# Mutating a minibinder against the GxxExxY protein

Our target is the GxxExxY protein from Flaviaesturariibacter flavus.

Target sequence: MDIEKIAADIVDAAITVHRALGPGLLESAYKLAFAREMELRGYKVDLEVPINYHYKGADLGKTYAMDVLINDLVPVEIKAADCFAPIHLAQTLTYLKLYDRRLGFLLNFNVVLMKEGIRRIVNNWHYQNAS

Starting binder sequence: METAEERYERERAAYKAQVDAFELALMRGELRSAEDAEAMLRALARARREVQALARAVEDDEDLTRLWFDFIGLIQPLDNFTENAERLLREFRR

A model of the two together, with the target as the first chain:
């Protein structure tokens, strides 16, 4: 599966959901609508995926879950907040690093223009020398 | 007659092919010298400028938001490949 095809559909699905529902609803409404839109586009969608995250042997995963995971490849975090906070982007990048994923999205539906509510977050690859 | 959106999608596909070729070269270890790294850096810079111009052309059209993100999706890998090629160049020059 071409990850950029998934990315394009995530962006289009977010715009479609925002156009249909408008801002001002609870975060959970957008999460379910976005998941349904992606399912209708033929993607496998998992909700509330527990994070396997540990600190010095302590399991932190009980307090953290990915909102949405598309095709087991692309995490999507859903917000209905007044603005993006830098911590939201950092959290998404942390999830990408923990699961060795290249691409994730942060979607905030509480916006006038959905372009402003979409953040594409990448986890860069390190390519080895030919030796 | 090709619509503007069809033209932009054709351009996106062409640059996607270039992005894939850059990644393949890095994955296969085809940069074997400082000269190889310098050549790739020049090609990456040109591709990035051209894609960025396409992104700017659609940036202010709300109907083309998906295309804008498609072009961002090409720029981000190009920046990653640039960082890798720069690192390899430093290693070849040590």
């Amino acid at each position: 599966m071409d990850i950029e095809k998934i990315a394009a559909d995530i962006v289009d699905a977010a715009i479609t959901v925002h156009r249909a529902l408008g801002p001002g609803l609870l975060e959970s409404a957008y999460k379910l609508a976005f998941a349904r839109e992606m399912e209708l586009r033929g993607y496998k969608v998992d909700l509330e995926v527990p994070i396997n995250y540990h600190y010095k042997g302590a399991d932190l995963g009980k307090t953290y879950a990915m909102d949405v995971l598309i095709n087991d490849l692309v995490p999507v975090e859903i917000k209905a907040a007044d603005c993006f906070a830098p911590i939201h982007l950092a959290q998404t990048l942390t999830y990408l690093k923990l699961y060795d994923r290249r691409l994730g999205f942060l979607l905030n539906f509480n916006v006038v223009l959905m372009k402003e509510g979409i953040r594409r977050i990448v986890n860069n690859w390190h390519y080895q020398n030919a030796s | 007659m090709e619509t503007a959106e069809e033209r932009y999608e054709r351009e996106r596909a062409a640059y996607k092919a270039q992005v894939d070729a850059f990644e393949l070269a890095l994955m296969r270890g085809e940069l074997r010298s400082a000269e190889d790294a310098e050549a790739m850096l020049r090609a990456l810079a040109r591709a990035r400028r051209e894609v960025q111009a396409l992104a700017r052309a659609v940036e202010d059209d709300e109907d083309l938001t998906r295309l804008w993100f498609d072009f961002i999706g090409l720029i981000q890998p190009l920046d990653n490949f640039t960082e890798n090629a720069e690192r390899l160049l430093r290693e070849f020059r040590r």

The structures and binding effects we discuss are model predictions, so experiments might tell a different story.

## p.Asn84Asp

We begin in the binder's third helix with p.Asn84Asp, and the predicted effect, against the starting design as incumbent, is strongly negative. Asn84 hydrogen-bonds to the backbone of target Trp125 and Tyr127 and rests against that tyrosine. With aspartate, the model finds no reliable placement. The shapes are similar, but aspartate is charged and cannot donate hydrogen bonds, which may explain the loss.

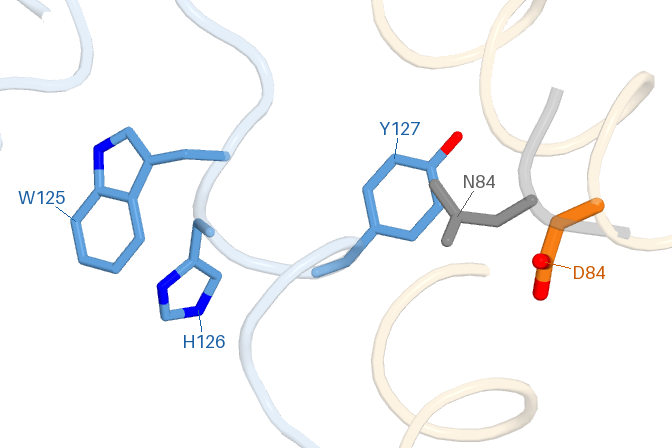
The p.Asn84Asp site with target Trp125, His126 and Tyr127, showing the old side chain in gray, the new one in orange and target residues in blue. The close-ups each come from a single predicted structure, whose polar contacts are dashed; only those that persist from model to model count as bonds in the text.

## p.Phe81His

One turn back along that helix, p.Phe81His is predicted to destabilize the complex severely. Phe81 lies against target Tyr127, whereas the histidine design has no dependable binding geometry. A smaller, more polar ring is probably a poor substitute for that broad hydrophobic face.

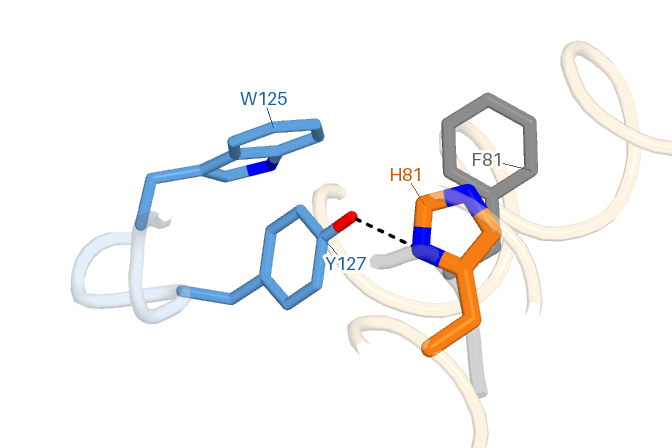
The p.Phe81His mutation near target Trp125 and Tyr127.

## p.Phe81Met

What about methionine here? By the model, p.Phe81Met is much less likely to bind than the incumbent. Met81 still touches target Tyr127. Elsewhere, binder Glu83 gains a hydrogen bond to target Asn124, while binder Gln76 loses one to the backbone of target Arg120. Taken with histidine, this suggests the position needs both hydrophobicity and a flat ring.

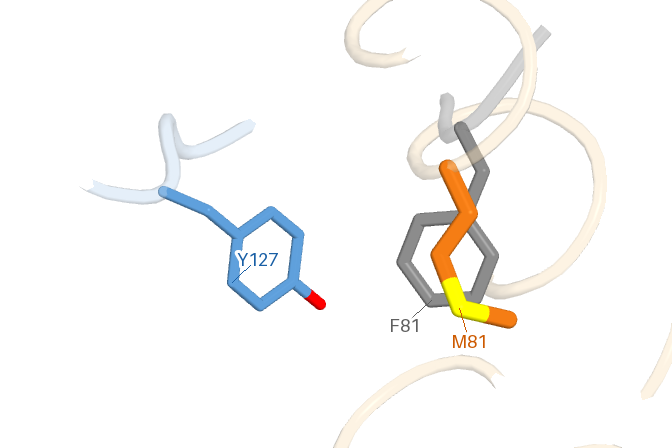
The p.Phe81Met mutation beside target Tyr127.

## p.Gln76Asp

Still in the third helix, p.Gln76Asp has a positive predicted effect and becomes the incumbent. Gln76 lies against target Arg120 and Val122, hydrogen-bonding to the arginine's side chain and backbone. Aspartate keeps the valine contact and forms a salt bridge with the arginine, so complementary charge plausibly drives the gain. Notice two other additions: binder Lys16 pairs with target Asp2, and binder Phe69 now reaches target Arg120. We carry Asp76 forward.

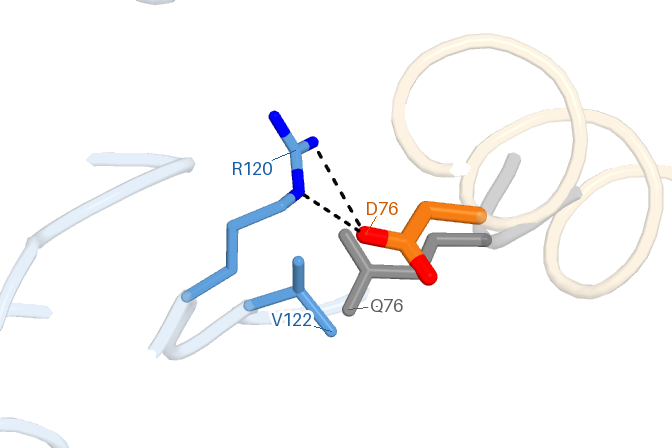
The p.Gln76Asp mutation with target Arg120 and Val122.

## p.Asp70Ser

Earlier in the same helix, p.Asp70Ser has an essentially neutral predicted effect. Asp70 only grazes target Ala8, and serine makes no lasting contact, so this side chain seems to contribute little. The salt bridge from binder Lys16 to target Asp2 also disappears, without evident cost. The incumbent stays.

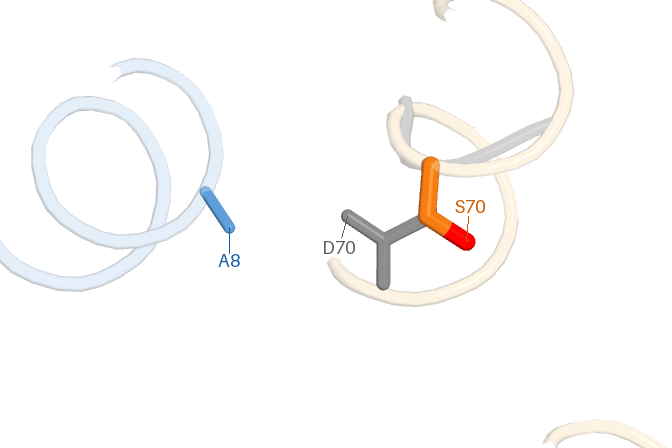
The p.Asp70Ser mutation near target Ala8.

## p.Lys16Thr

Over in the first helix, p.Lys16Thr is predicted to destabilize the complex. Short, uncharged threonine cannot replace the lysine's salt bridge to target Asp2. Binder Phe69 also loses touch with target Arg120, although binder Arg66 gains a salt bridge to target Asp9. Since the previous design shed the Lys16 bridge with little effect, that loss alone may not be the explanation.

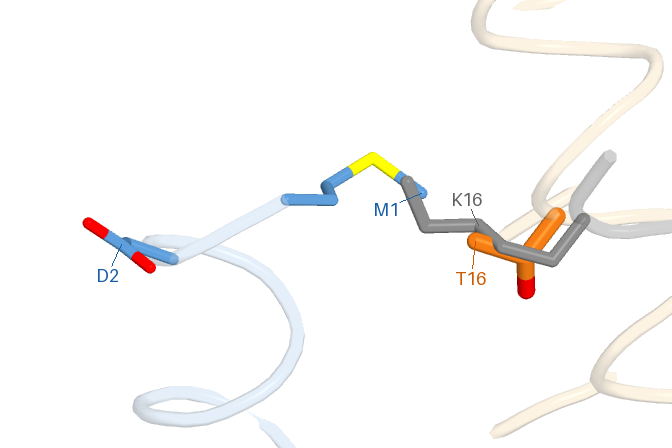
The p.Lys16Thr mutation near target Met1 and Asp2.

## p.Phe69Tyr

Adding a hydroxyl in the third helix, p.Phe69Tyr makes the design far less likely to bind, by the model. Phe69 nestles among target Val11, Lys115, Ile118 and Arg120. Tyrosine loses the arginine, keeps the rest, and adds hydrogen bonds to the backbone of target Lys115 and Ile118. So new hydrogen bonds need not help. Perhaps burying the hydroxyl costs more than they repay, or displaces the ring.

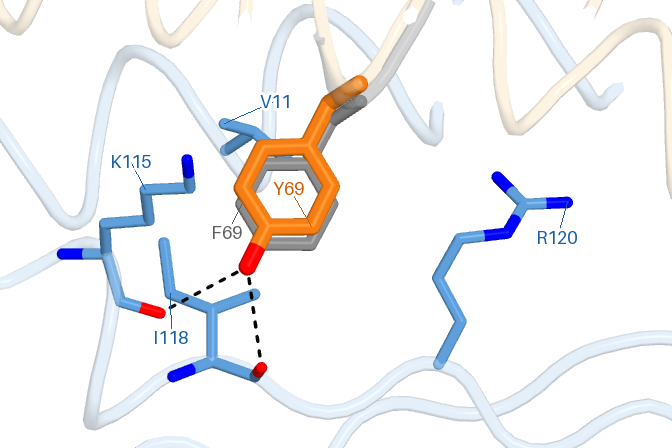
The p.Phe69Tyr mutation among target Val11, Lys115, Ile118 and Arg120.

## p.Glu23Tyr

For p.Glu23Tyr, in the first helix, the predicted effect is strongly negative. Glu23 forms a salt bridge with target Arg102, and both hydrogen-bonds to and leans on target Tyr127. With tyrosine, the model cannot settle on a binding arrangement. A bulky, neutral ring presumably cannot stand in for a carboxylate held between those partners.

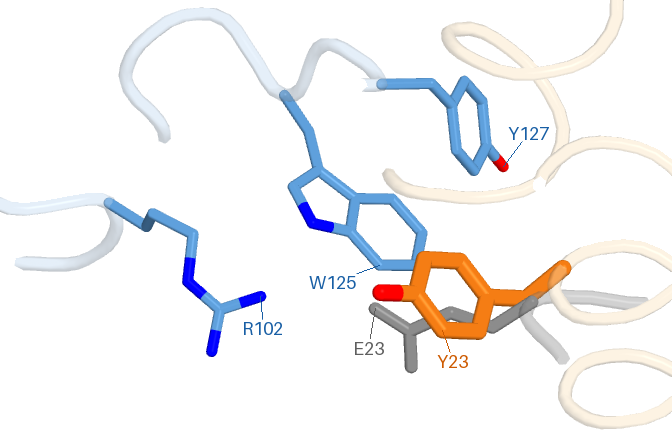
The p.Glu23Tyr mutation with target Arg102, Trp125 and Tyr127.

## p.Leu26Ile

A turn further on, p.Leu26Ile leaves the design less likely to bind, according to the model. Both isomers touch target Tyr127, and binder Pro77 even gains a contact with target Trp125, so the contacts do not explain the decline. Isoleucine branches closer to the backbone and may simply fit less comfortably.

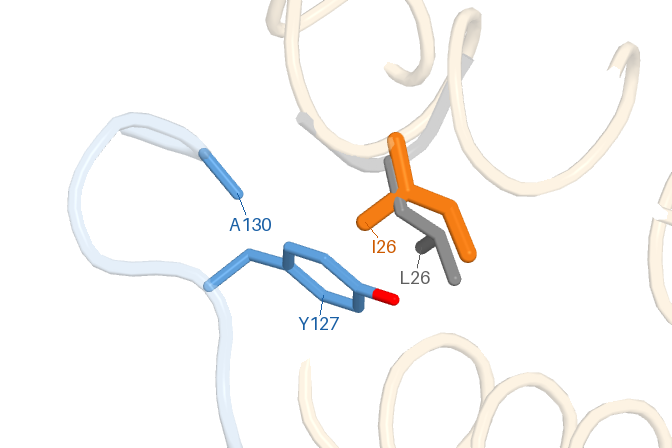
The p.Leu26Ile mutation near target Tyr127 and Ala130.

## p.Gly73Leu

Back in the third helix, p.Gly73Leu is predicted to destabilize the complex substantially. Gly73 just skims target Glu4 and Arg120, while leucine presses against target Ala7 and Arg120. Binder Lys16 picks up a contact with target Glu4, but binder Phe69 loses its contact with target Arg120. My inference is that glycine allows a close approach that a side chain obstructs.

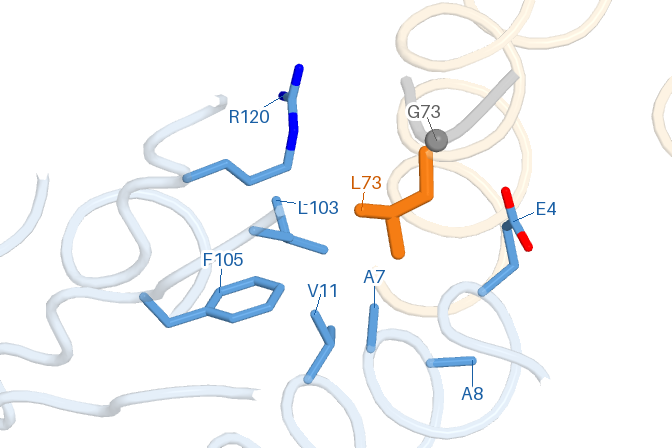
The p.Gly73Leu mutation amid target residues including Glu4, Ala7 and Arg120.

## p.Glu59Gln

In the second helix, p.Glu59Gln is predicted to leave the complex about as stable as before. Either residue hydrogen-bonds to target Lys115 through the binder's backbone, which is probably why removing the side chain's charge matters so little. We keep the incumbent.

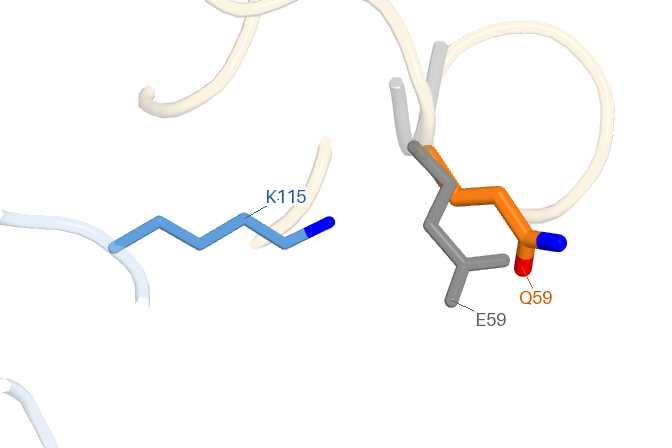
The p.Glu59Gln mutation beside target Lys115.

## p.Asp70Pro

We return to binder position 70 with p.Asp70Pro, and the model makes binding much less likely. The aspartate's faint contact with target Ala8 gives way to a complex that cannot be placed with confidence. Because serine is tolerated, losing the charge is an unlikely cause. Proline lacks a backbone amide hydrogen and probably distorts the third helix.

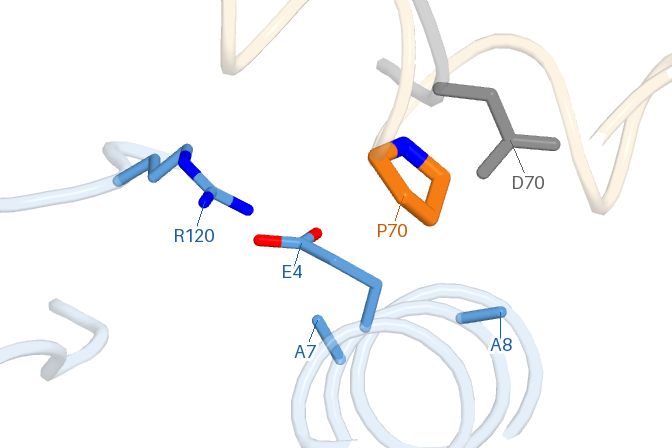
The p.Asp70Pro mutation near target Glu4, Ala7, Ala8 and Arg120.

## p.Glu23Asp

Now shorten the acid in the first helix: p.Glu23Asp has a large negative predicted effect. Asp23 loses the salt bridge to target Arg102 and the hydrogen bond to target Tyr127, merely brushing that ring. Binder Arg87 also slips off target His126. Together with the tyrosine design, this suggests that position 23 needs both negative charge and glutamate's reach.

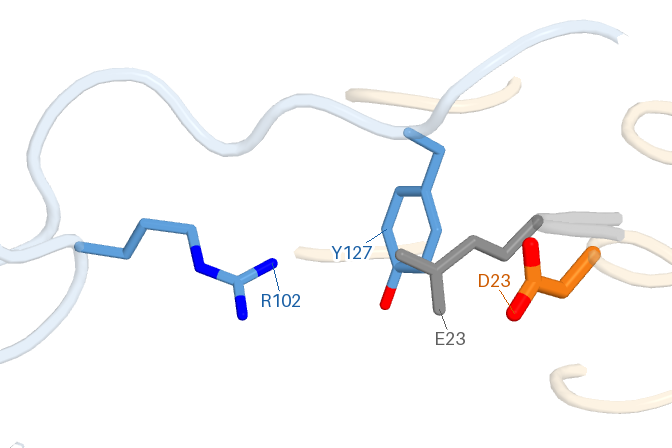
The p.Glu23Asp mutation with target Arg102 and Tyr127.

## p.Asn80Ser

The third-helix mutation p.Asn80Ser is predicted to destabilize the complex greatly. In the incumbent, Asn80 sits against target Asn124 and Trp125 and hydrogen-bonds to the tryptophan's backbone. Serine retains only the contact with target Asn124. It is polar too, but apparently too short to hold this target loop.

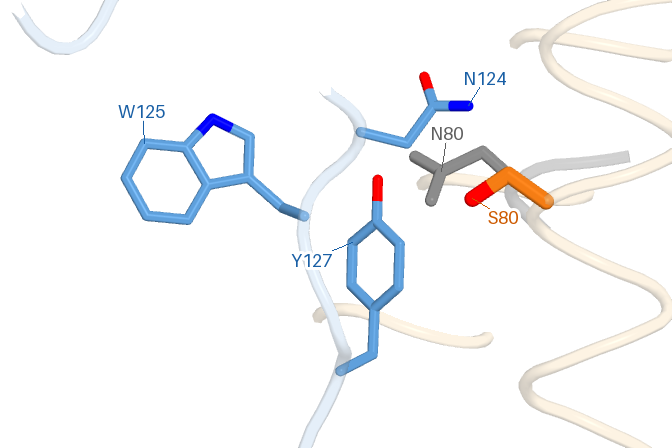
The p.Asn80Ser mutation with target Asn124, Trp125 and Tyr127.

## p.Leu88Arg

Toward the end of that helix, p.Leu88Arg is about as likely to bind as the incumbent, by the model. Leu88 has no persistent target contact in the incumbent. Arginine reaches target Asn129 and hydrogen-bonds to it, while binder Arg87 stops resting on target His126. These changes may cancel, or both may be too peripheral to matter. Leucine stays.

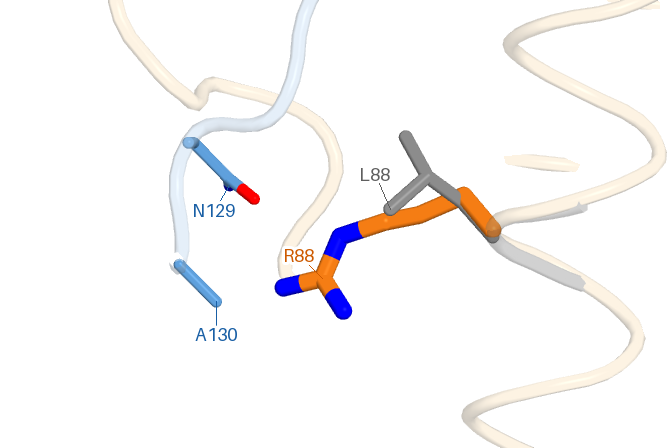
The p.Leu88Arg mutation near target Asn129 and Ala130.

## p.Gly29Glu

In the loop after the first helix, p.Gly29Glu has a sharply negative predicted effect. Gly29 makes only glancing contact with target Asn129, yet glutamate leaves the binder's placement uncertain. That faint contact explains little. Glycine can adopt backbone angles that other residues resist, and this turn may depend on them.

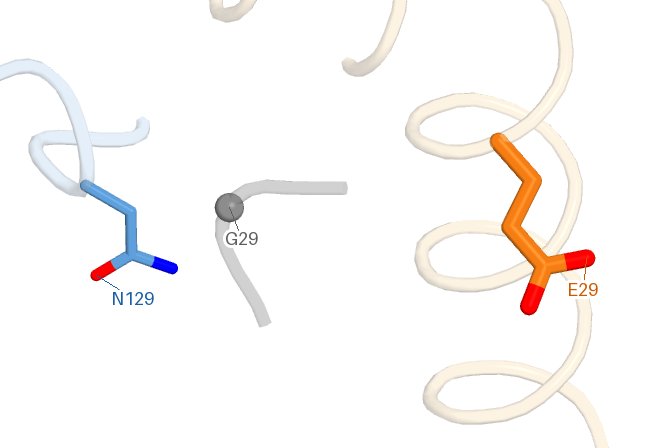
The p.Gly29Glu variant laid onto the earlier design's pose, near target Asn129.

## p.Gly73Asp

Could binder position 73 take an acid? With p.Gly73Asp, the design is far less likely to bind, by the model. Where glycine lightly touches target Glu4 and Arg120, aspartate yields no convincing complex. Repulsion from the glutamate could contribute, but since neutral leucine also fares badly, lack of room is the simpler shared explanation.

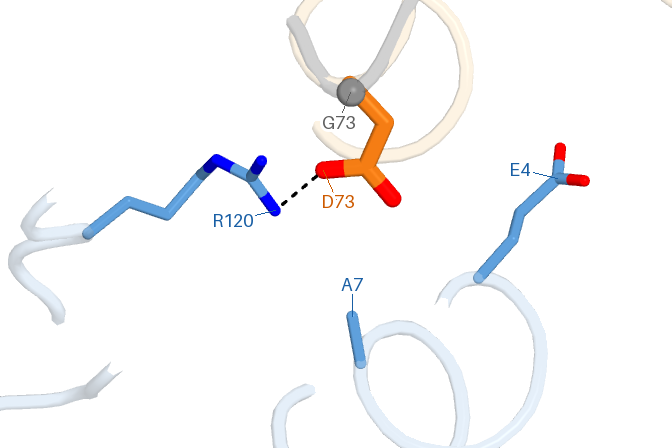
The p.Gly73Asp mutation near target Glu4, Ala7 and Arg120.

## p.Arg46Glu

Reversing a charge in the second helix, p.Arg46Glu has no appreciable predicted effect. Neither residue keeps contact with the target, so this position appears to lie outside the interface. The incumbent is unchanged.

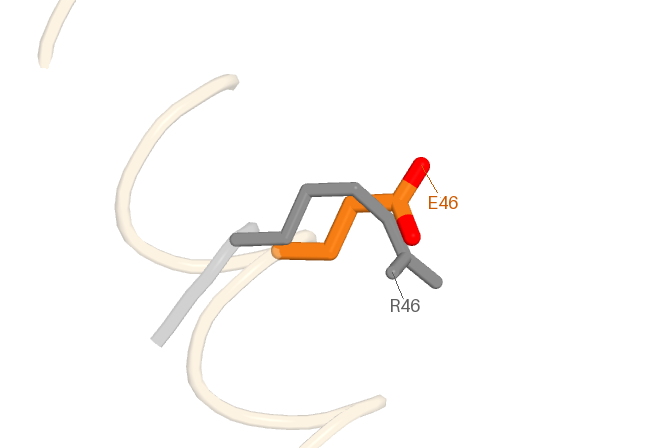
The p.Arg46Glu mutation, with no target residue close enough to be drawn.

## p.Pro77Met

Next to binder Asp76, p.Pro77Met is predicted to stabilize the complex, and it becomes the incumbent. Pro77 has no consistent target contact, whereas methionine extends to lie against target Glu4, possibly along its nonpolar stem. Replacing proline also restores a backbone hydrogen-bond donor within the third helix. Either effect could help, and this design cannot separate them.

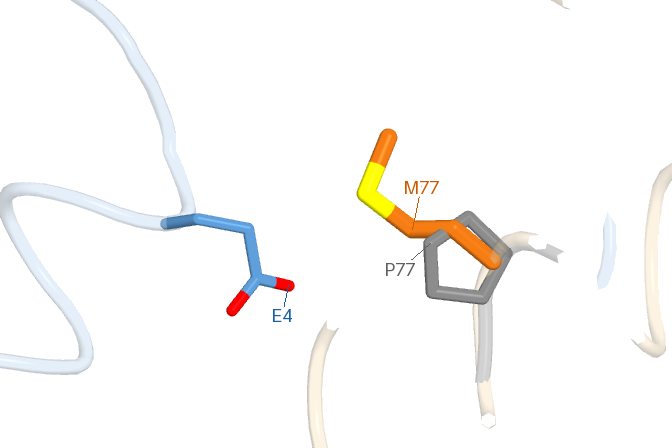
The p.Pro77Met mutation beside target Glu4.

## What this target wants from a binder

Our best design combines p.Gln76Asp and p.Pro77Met. By the model, it is far more likely to bind than the starting design, and its interface is predicted with confidence.

Final binder sequence: METAEERYERERAAYKAQVDAFELALMRGELRSAEDAEAMLRALARARREVQALARAVEDDEDLTRLWFDFIGLIDMLDNFTENAERLLREFRR

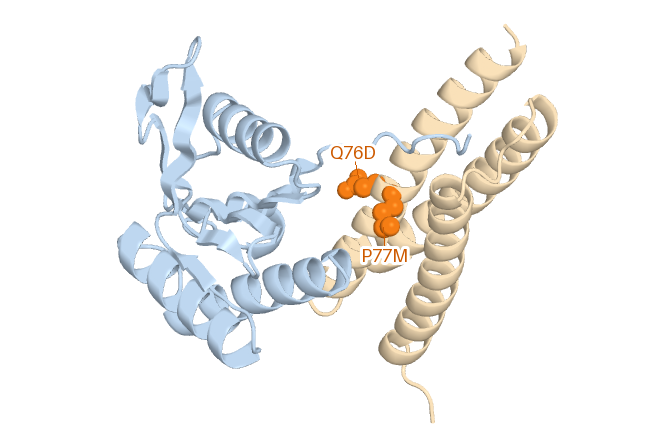
The whole final complex, with the target in pale blue, the binder in pale orange and side chains that differ from the start as orange spheres.

So what do the predictions favor? First, surround target Tyr127 with well-fitted hydrophobic side chains: binder Phe81 and Leu26, alongside the untested Met27. Keep the amides of binder Asn80 and Asn84 for hydrogen bonding to the backbone of that same target loop.

Second, meet the target's arginines with acids of suitable length: binder Glu23 for target Arg102, and binder Asp76 for target Arg120. Lysine is also preferred to threonine at binder position 16, near target Asp2.

Third, place binder Phe69, with no added hydroxyl, in the patch around target Val11 and Ile118, and use methionine at binder position 77, against target Glu4.

Finally, the predictions argue against replacing binder Gly29 or Gly73 with larger residues, or putting proline at position 70 or 77 of the third helix. Binder positions 46, 59 and 88 tolerate the mutations tried, as position 70 tolerates serine. At the heart of the interface, though, even a conservative swap can be costly, so the predictions favor matching length and shape as closely as chemistry.